# Minibinder edits against a DUF4442 domain-containing protein

The target was a DUF4442 domain-containing protein from Gammaproteobacteria.

Target sequence: MEYQSSKSAVLQLWKKFGGSAFGRWAVSKIVAFKAPYFRSIKPCFTQISPGRVEVSLKKRWSVTNHIGTVHAIAMCNAAELAGGVCLDVSLDRRFRWIPVGMEVKYLKMAKTNLKAVCEYPDFASIEAGDVVMPVGVFDTNGEEVFHADITMRVSQRPTAK

Starting binder sequence: FSEEELRRFLREVRRQARRLRRRRGGRGPDPDRFAEMLEAMIRVLAEDPDNRIDFELDPRTNTVRIRVERYRDGRVVDVLEIEMNLAN

Modelled complex:
């Protein structure tokens, strides 16, 4: 059996198709199909690259609380998606990972459409162990309304068997 | 799907996209790049063995459809449909 490259399939799709609105929609649909719970926020990726992922979250009735702001749990959903995809496309394919904790801060009322941004510029230095993926959620004024630090446990994949 | 089914589908898409591009004076997406996009999407979706993938080209409407059914315990539990028009 010939060994195949371990490059992230999501990143490969994004490189080919992320330049158009339709391509971004299609990739977002594929990711949400692979991970169905994230579909509840109808996410749209606006950037997927090693070390940086952006997810758009539109404010709509189904993601709001009873006072009309975006629900805290919808923001957690968007943050985990952004952080998870960011690590997935950044991490050497020798490694696997699982989320093991999330610490969140609610900074401002979320009254607009939002963007979840995960940046990890030092991703090439990631080794086995716990890695914290920071995700900021920003409103249309550019202000951070929510912040998550997601702890991911990185381990080396078992050898093929 | 079989590799032969996929190759046949992609050949049909390339052929139809070339026809449309000629009728529009060379404007429109590169047929080979478009077929590469479809293949990449289908192969990513096919990585999960519980996905059943159907793809077709309707030449009357110039529409490509990709339908994915996810199975669990012999039942369809989720469906993804992607529709693309070659004329756009």
């Amino acid at each position: 059996m010939e060994y195949q490259s371990s490059k992230s399939a999501v990143l490969q799709l994004w490189k080919k198709f992320g330049g158009s609105a339709f391509g971004r929609w299609a990739v977002s649909k594929i990711v949400a199909f692979k991970a169905p719970y994230f579909r509840s926020i109808k996410p749209c990726f606006t950037q997927i690259s090693p070390g940086r992922v952006e997810v758009s979250l539109k404010k709509r009735w189904s993601v709001t609380n009873h006072i009309g702001t975006v629900h805290a749990i919808a923001m957690c959903n968007a943050a985990e998606l952004a952080g998870g995809v960011c690590l997935d496309v950044s991490l050497d394919r020798r490694f696997r990972w699982i989320p093991v904790g999330m610490e969140v801060k609610y900074l401002k009322m979320a009254k607009t459409n939002l963007k979840a941004v995960c940046e990890y510029p030092d991703f090439a230095s990631i080794e086995a162990g716990d890695v914290v993926m920071p995700v900021g959620v920003f409103d249309t004024n550019g202000e951070e309304v929510f912040h998550a630090d997601i702890t991911m446990r990185v381990s080396q994949r078992p050898t093929a068997k | 799907f079989s590799e032969e089914e996929l190759r046949r589908f992609l050949r049909e898409v390339r052929r139809q996209a070339r026809r449309l591009r000629r009728r529009r004076g060379g404007r429109g997406p590169d047929p080979d790049r478009f077929a590469e996009m479809l293949e990449a999407m289908i192969r990513v979706l096919a990585e999960d063995p519980d996905n059943r993938i159907d793809f077709e080209l309707d030449p009357r409407t110039n529409t490509v459809r990709i339908r994915v059914e996810r199975y669990r315990d012999g039942r369809v539990v989720d469906v993804l449909e992607i529709e693309m028009n070659l004329a756009n």

All structures and outcomes described here were computed, and none rests on a binding measurement.

## Step 1. M41F

The edit M41F, in the binder's second helix, left predicted affinity about the same. The methionine had rested against target I30, whereas the phenylalanine also reached L13, F17 and A26, and binder R33 gained contact with target F17. An aromatic ring suits such nonpolar surroundings, but the wider contact brought no clear benefit, and the starting design remained the baseline.

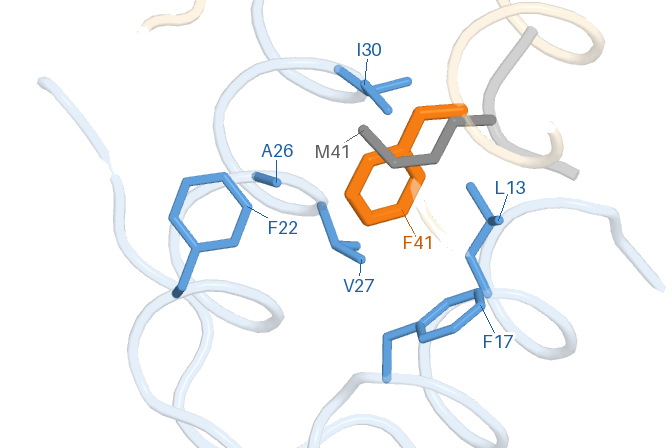
M41F beside target L13, F17, F22, A26, V27 and I30, with the old side chain gray, the new one orange and target residues blue. Here and below, any dashes link polar atoms that lie close in one sampled model; the description keeps to bonds found in a majority of the models.

## Step 2. N51I

With N51I, in the binder's first strand, predicted affinity was lower. The asparagine had only grazed target F33, and the variant could not be placed reliably on the target. So marginal a contact did not explain the loss, and the edit was dropped.

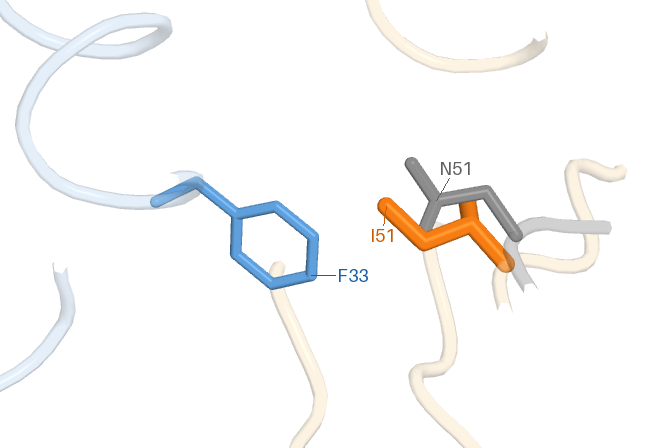
N51I with target F33.

## Step 3. A40M

A40M, in the second helix, made no appreciable difference to predicted affinity. The alanine had just brushed target L13 and F17; the longer methionine lay against Q12, L13 and K16. Binder E36 also gained packing and a salt bridge with target K16. The site evidently had room for a larger side chain without rewarding it, and the baseline kept its alanine.

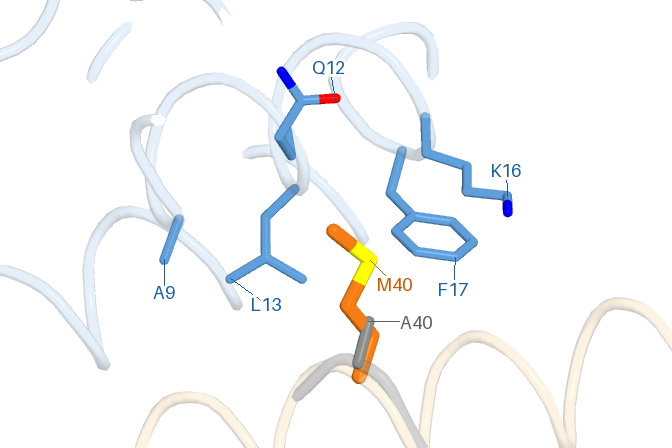
A40M among target A9, Q12, L13, K16 and F17.

## Step 4. D78N

Predicted affinity was much lower after D78N, in the third strand. The aspartate had packed against target F33 and formed a salt bridge with target R39, while the variant had no dependable binding mode. Asparagine is similar in size but neutral, which suggested that the negative charge mattered. That charge may also have eased the proximity of binder R70 to target R39, both positive. D78 was retained.

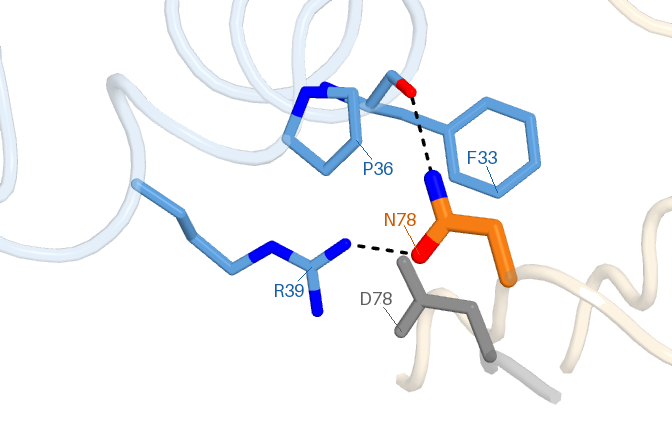
D78N near target F33, P36 and R39.

## Step 5. N51L

N51L, in the first strand, gave a much lower predicted affinity. As with isoleucine, the light touch on target F33 gave way to a complex that could not be modelled with confidence. Both replacements removed a polar amide, so the asparagine may have supported the binder's local structure, although its target contact offered no evidence for this. The baseline was unchanged.

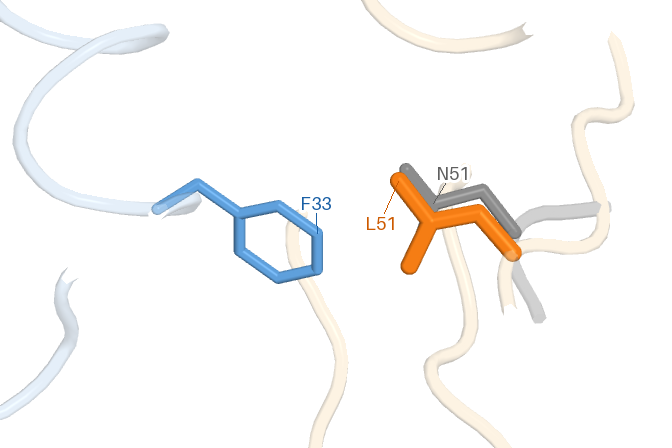
N51L with target F33.

## Step 6. M37I

The second-helix edit M37I lowered predicted affinity. The methionine had packed against target F17, and the variant's position on the target was uncertain. Isoleucine is also hydrophobic, but it branches close to the backbone and may have been unable to follow the aromatic surface as a flexible methionine could. The edit was set aside.

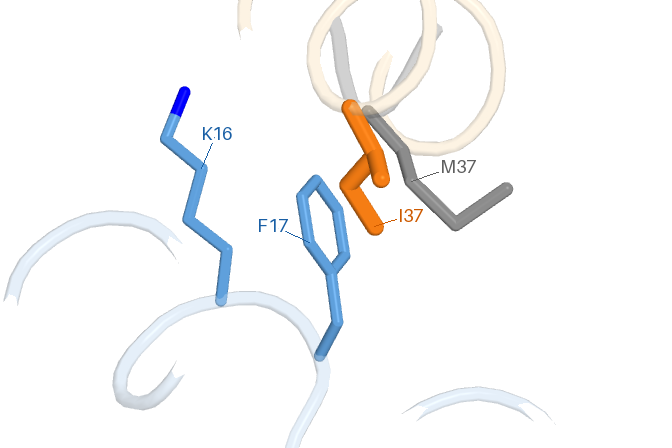
M37I near target K16 and F17, with the variant laid onto the earlier design's pose.

## Step 7. M84R

Predicted affinity was higher with M84R, in the third strand. Both the old and the new side chain packed against target F22. Arginine can lay its aliphatic stem or its flat, charged tip against an aromatic ring while remaining comfortable in water. This may have helped, though the unchanged contact could not establish a cause. The variant became the baseline.

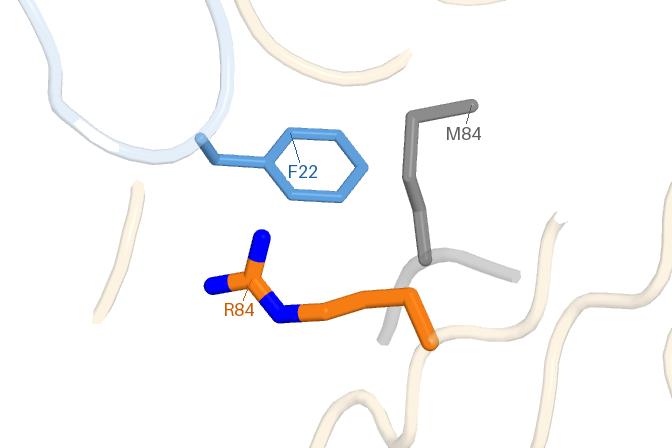
M84R beside target F22.

## Step 8. L45F

L45F, in the second helix, resulted in lower predicted affinity. The phenylalanine met target I30 and F33, just as the leucine had. Elsewhere, binder M37 gained contact with target A26, but binder V44 lost target A9 and binder D78 no longer packed against target F33. The bulkier ring probably disturbed the fit of other residues, and leucine was kept.

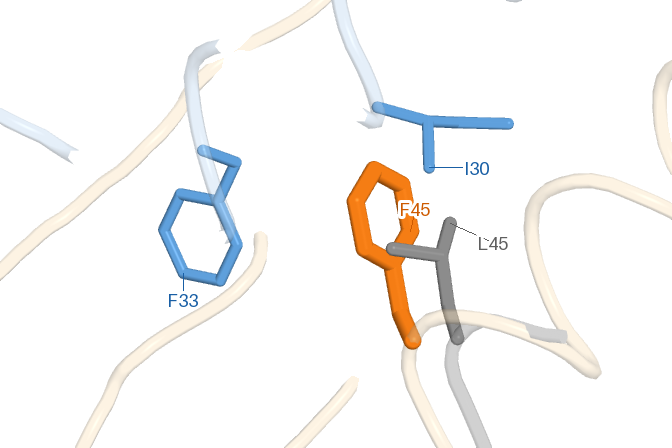
L45F against target I30 and F33.

## Step 9. R33Q, R70I, V79I and L80K

Together, R33Q, R70I, V79I and L80K made predicted affinity much lower. In the baseline, R33 of the binder's second helix had hydrogen-bonded to the backbone of target K16, and R70 of its second strand to the backbone of target F33. Binder R70 and L80 had packed against that phenylalanine, with V79 at the fringe.

No trustworthy complex emerged for the variant. Removing the arginines or putting a charge in place of L80 could each have been costly, but the effects could not be separated. None of the edits was carried forward.

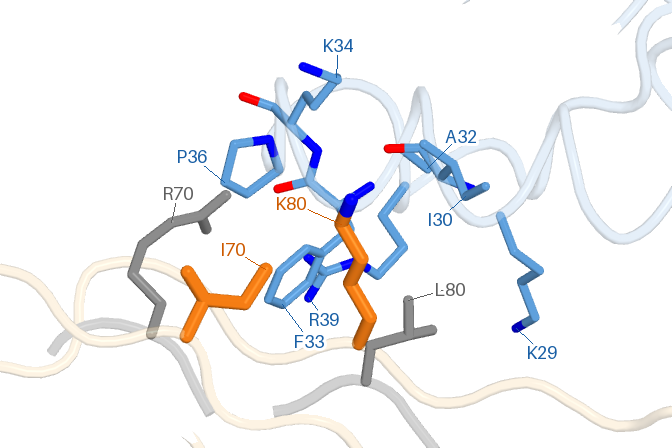
R70I and L80K near target K29, I30, A32, F33, K34, P36 and R39, with the variant laid onto the earlier design's pose.

## Step 10. R84L

After R84L, in the third strand, predicted affinity was lower. Leucine preserved the packing against target F22, so the contacts did not account for the difference. Arginine had now outperformed both methionine and leucine, suggesting that this site favored a long, charged side chain over a purely nonpolar one. R84 stayed.

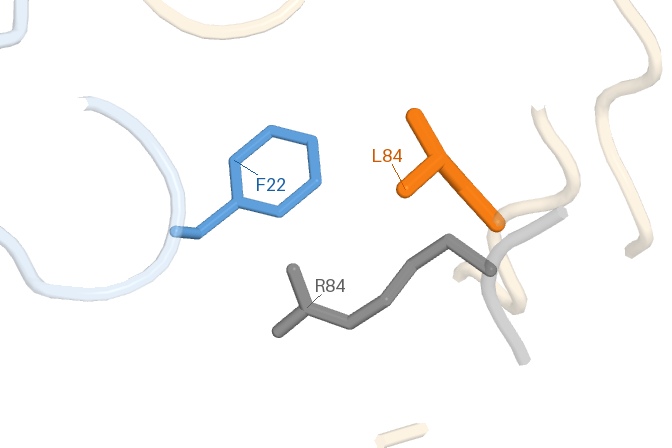
R84L beside target F22.

## Step 11. V68I

The second-strand edit V68I also led to lower predicted affinity. Valine and isoleucine both packed against target F33, and the additional methylene group found no new partner. Crowding beside the ring was possible, though the contacts did not show it. The baseline retained valine.

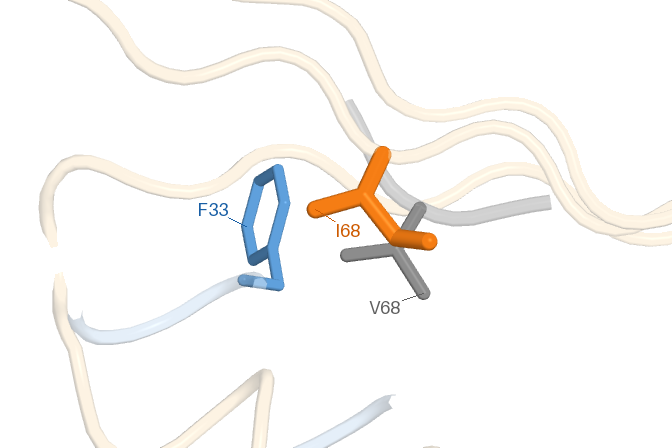
V68I against target F33.

## Step 12. M41F

Made on the baseline containing R84, M41F gave higher predicted affinity. Here the methionine had touched target A26 and I30, and the phenylalanine extended that packing to L13 and F17, plausibly covering the nonpolar patch more fully.

The ring had reached the same residues in step 1 without a clear gain. Only position 84 distinguished the two backgrounds, so the benefit may have depended on it, by a route the contacts did not reveal. F41 joined the baseline.

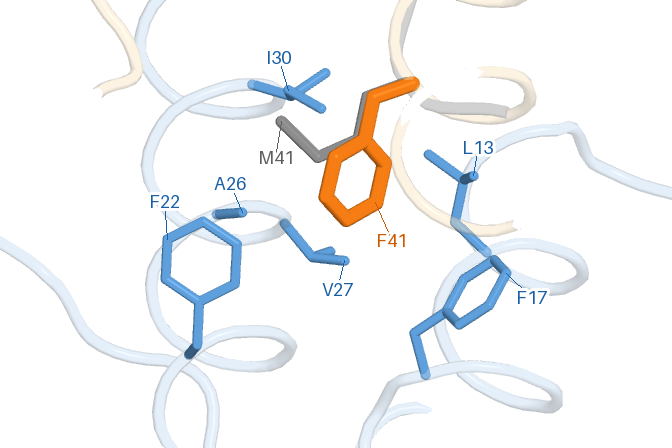
M41F among target L13, F17, F22, A26, V27 and I30.

## Step 13. F41V, I42L, R70F and I82L

Predicted affinity was far lower for the combination of F41V, I42L, R70F and I82L. Binder F41 had spanned target L13, F17, A26 and I30, while its neighbor I42 had made no lasting target contact. Binder R70 had packed against target F33 and bonded to its backbone, and I82, in the third strand, had rested on target F22 and W25.

The variant's binding mode was unresolved. Valine offers less surface than phenylalanine, and a phenyl ring cannot replace arginine's hydrogen bond, but no single edit could be blamed. All were discarded.

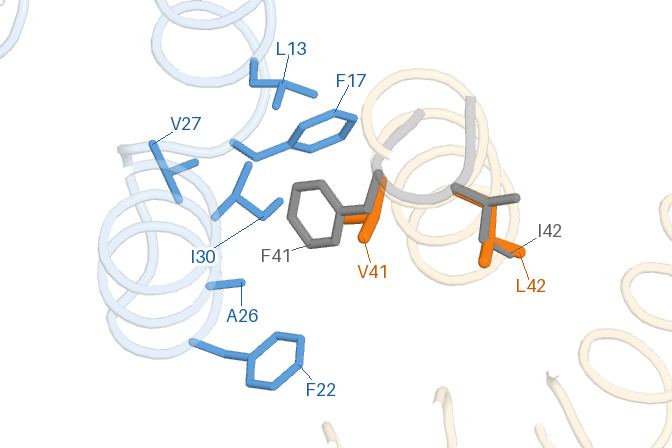
F41V and I42L near target L13, F17, F22, A26, V27 and I30, with the variant laid onto the earlier design's pose.

## Step 14. P29I, E56S, V64A and Y71R

The edits P29I, E56S, V64A and Y71R jointly raised predicted affinity. Binder position 29 lay in a loop, 56 in the first strand, and 64 and 71 in the second. None touched the target consistently before or after, but binder I82 gained packing against target I30. An indirect adjustment of the fold may have been responsible, with no individual edit identifiable as the cause. The whole set entered the baseline.

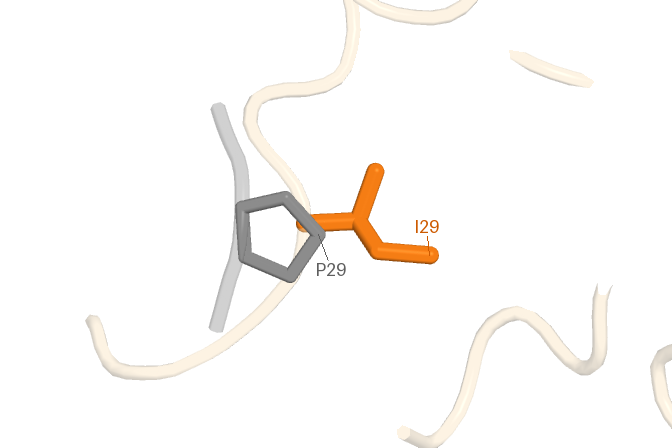
P29I, with no target residue close enough to be drawn.

## Step 15. R70Y

With R70Y, in the second strand, predicted affinity was much lower. Tyrosine still packed against target F33 but lost the hydrogen bond that arginine had made to its backbone. This single edit suggested that covering the ring was insufficient, and that the position needed a well-placed hydrogen-bond donor as well. That reading agreed with steps 9 and 13, where R70 had also been replaced. Arginine was retained.

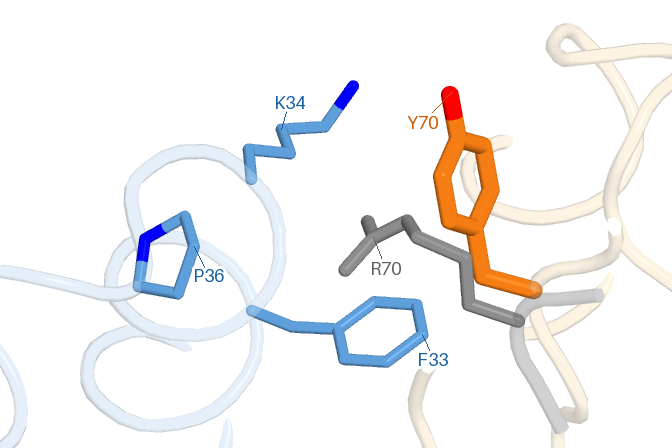
R70Y near target F33, K34 and P36.

## Step 16. L80E

L80E, in the third strand, sharply lowered predicted affinity. The leucine had lain against target K29, I30 and F33. The glutamate made no persistent contact, and the binder adopted a different pose. Burying a carboxylate against nonpolar side chains is costly, and the nearby lysine apparently did not compensate. The variant containing L80K had also fared poorly, consistent with a need for an uncharged residue here. The edit was rejected.

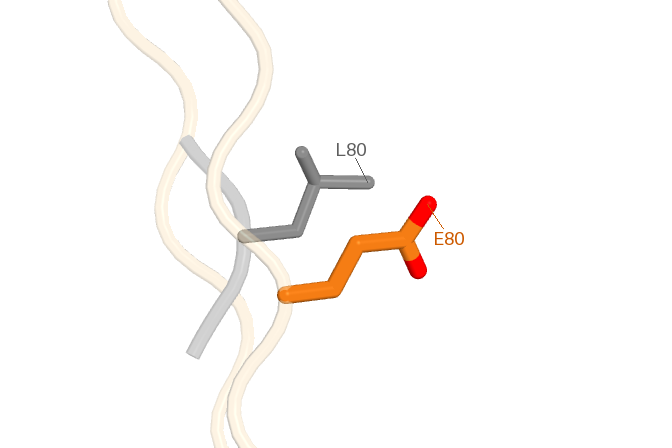
L80E, with the old binder laid onto the new pose and no target residue close enough to be drawn.

## Step 17. M37W

Predicted affinity was much lower with M37W, in the second helix. The methionine had packed against target F17 and F22; tryptophan kept these partners and added S20. However, binder L80 lost contact with target K29 and I30, and binder I82 with target F22. The large indole may have pushed the third strand away from the target. Alongside M37I, this pointed to a preference for a slender, flexible side chain, and M37 stayed.

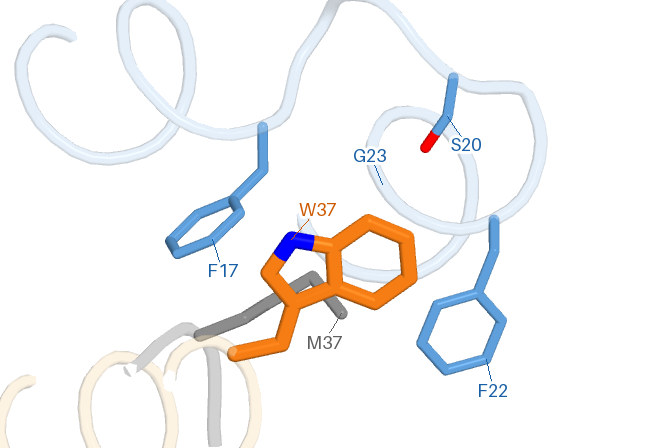
M37W near target F17, S20, F22 and G23.

## Step 18. F1M

F1M, in the loop at the binder's N-terminus, yielded higher predicted affinity. Neither side chain had a sustained contact with the target, and a salt bridge between binder E36 and target K16 disappeared. The contacts left the gain unexplained. The edit was carried forward.

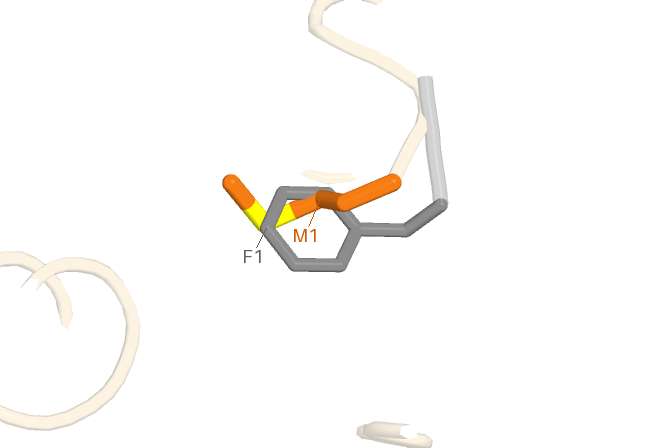
F1M, with no target residue close enough to be drawn.

## The final design

The design from step 18 was the best overall. It carried F1M, P29I, M41F, E56S, V64A, Y71R and M84R, had a confidently modelled interface, and showed much higher predicted affinity than the starting binder.

Final binder sequence: MSEEELRRFLREVRRQARRLRRRRGGRGIDPDRFAEMLEAFIRVLAEDPDNRIDFSLDPRTNTARIRVERRRDGRVVDVLEIERNLAN

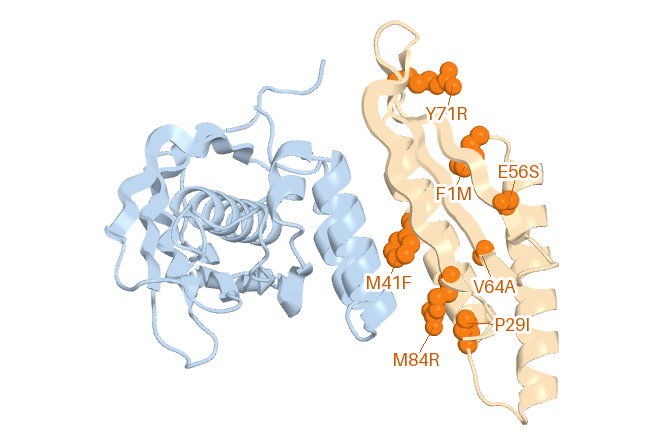
The whole final complex, with the target pale blue, the binder pale orange and side chains that differ from the start shown as orange spheres.

## What the target wanted from a binder

The predictions favored closely fitted nonpolar side chains over a largely helical target surface. In the binder's second helix, flexible M37 met target F17 and F22, aromatic F41 covered L13, A26 and I30, V44 met A9 and L13, and medium-sized L45 met I30 and F33. From the strands, compact V68 and hydrophobic L80 packed against target F33, while I82 lay on F22, W25 and I30.

Charged residues completed the modelled interface. Binder R70 hydrogen-bonded to the backbone of target F33, and acidic D78 paired with target R39; replacing either alone was very costly. Arginine was the preferred residue tested at binder position 84, beside target F22. Binder R33 bonded to the backbone of target K16, although its contribution was never isolated.

The predictions argued against branching or a bulky ring at binder position 37, extra bulk at 45 and 68, branched hydrophobic residues at 51, and charge at 80. They favored preserving the existing fit and polar pairings over simply adding contacts, and left room for gains at positions away from the interface.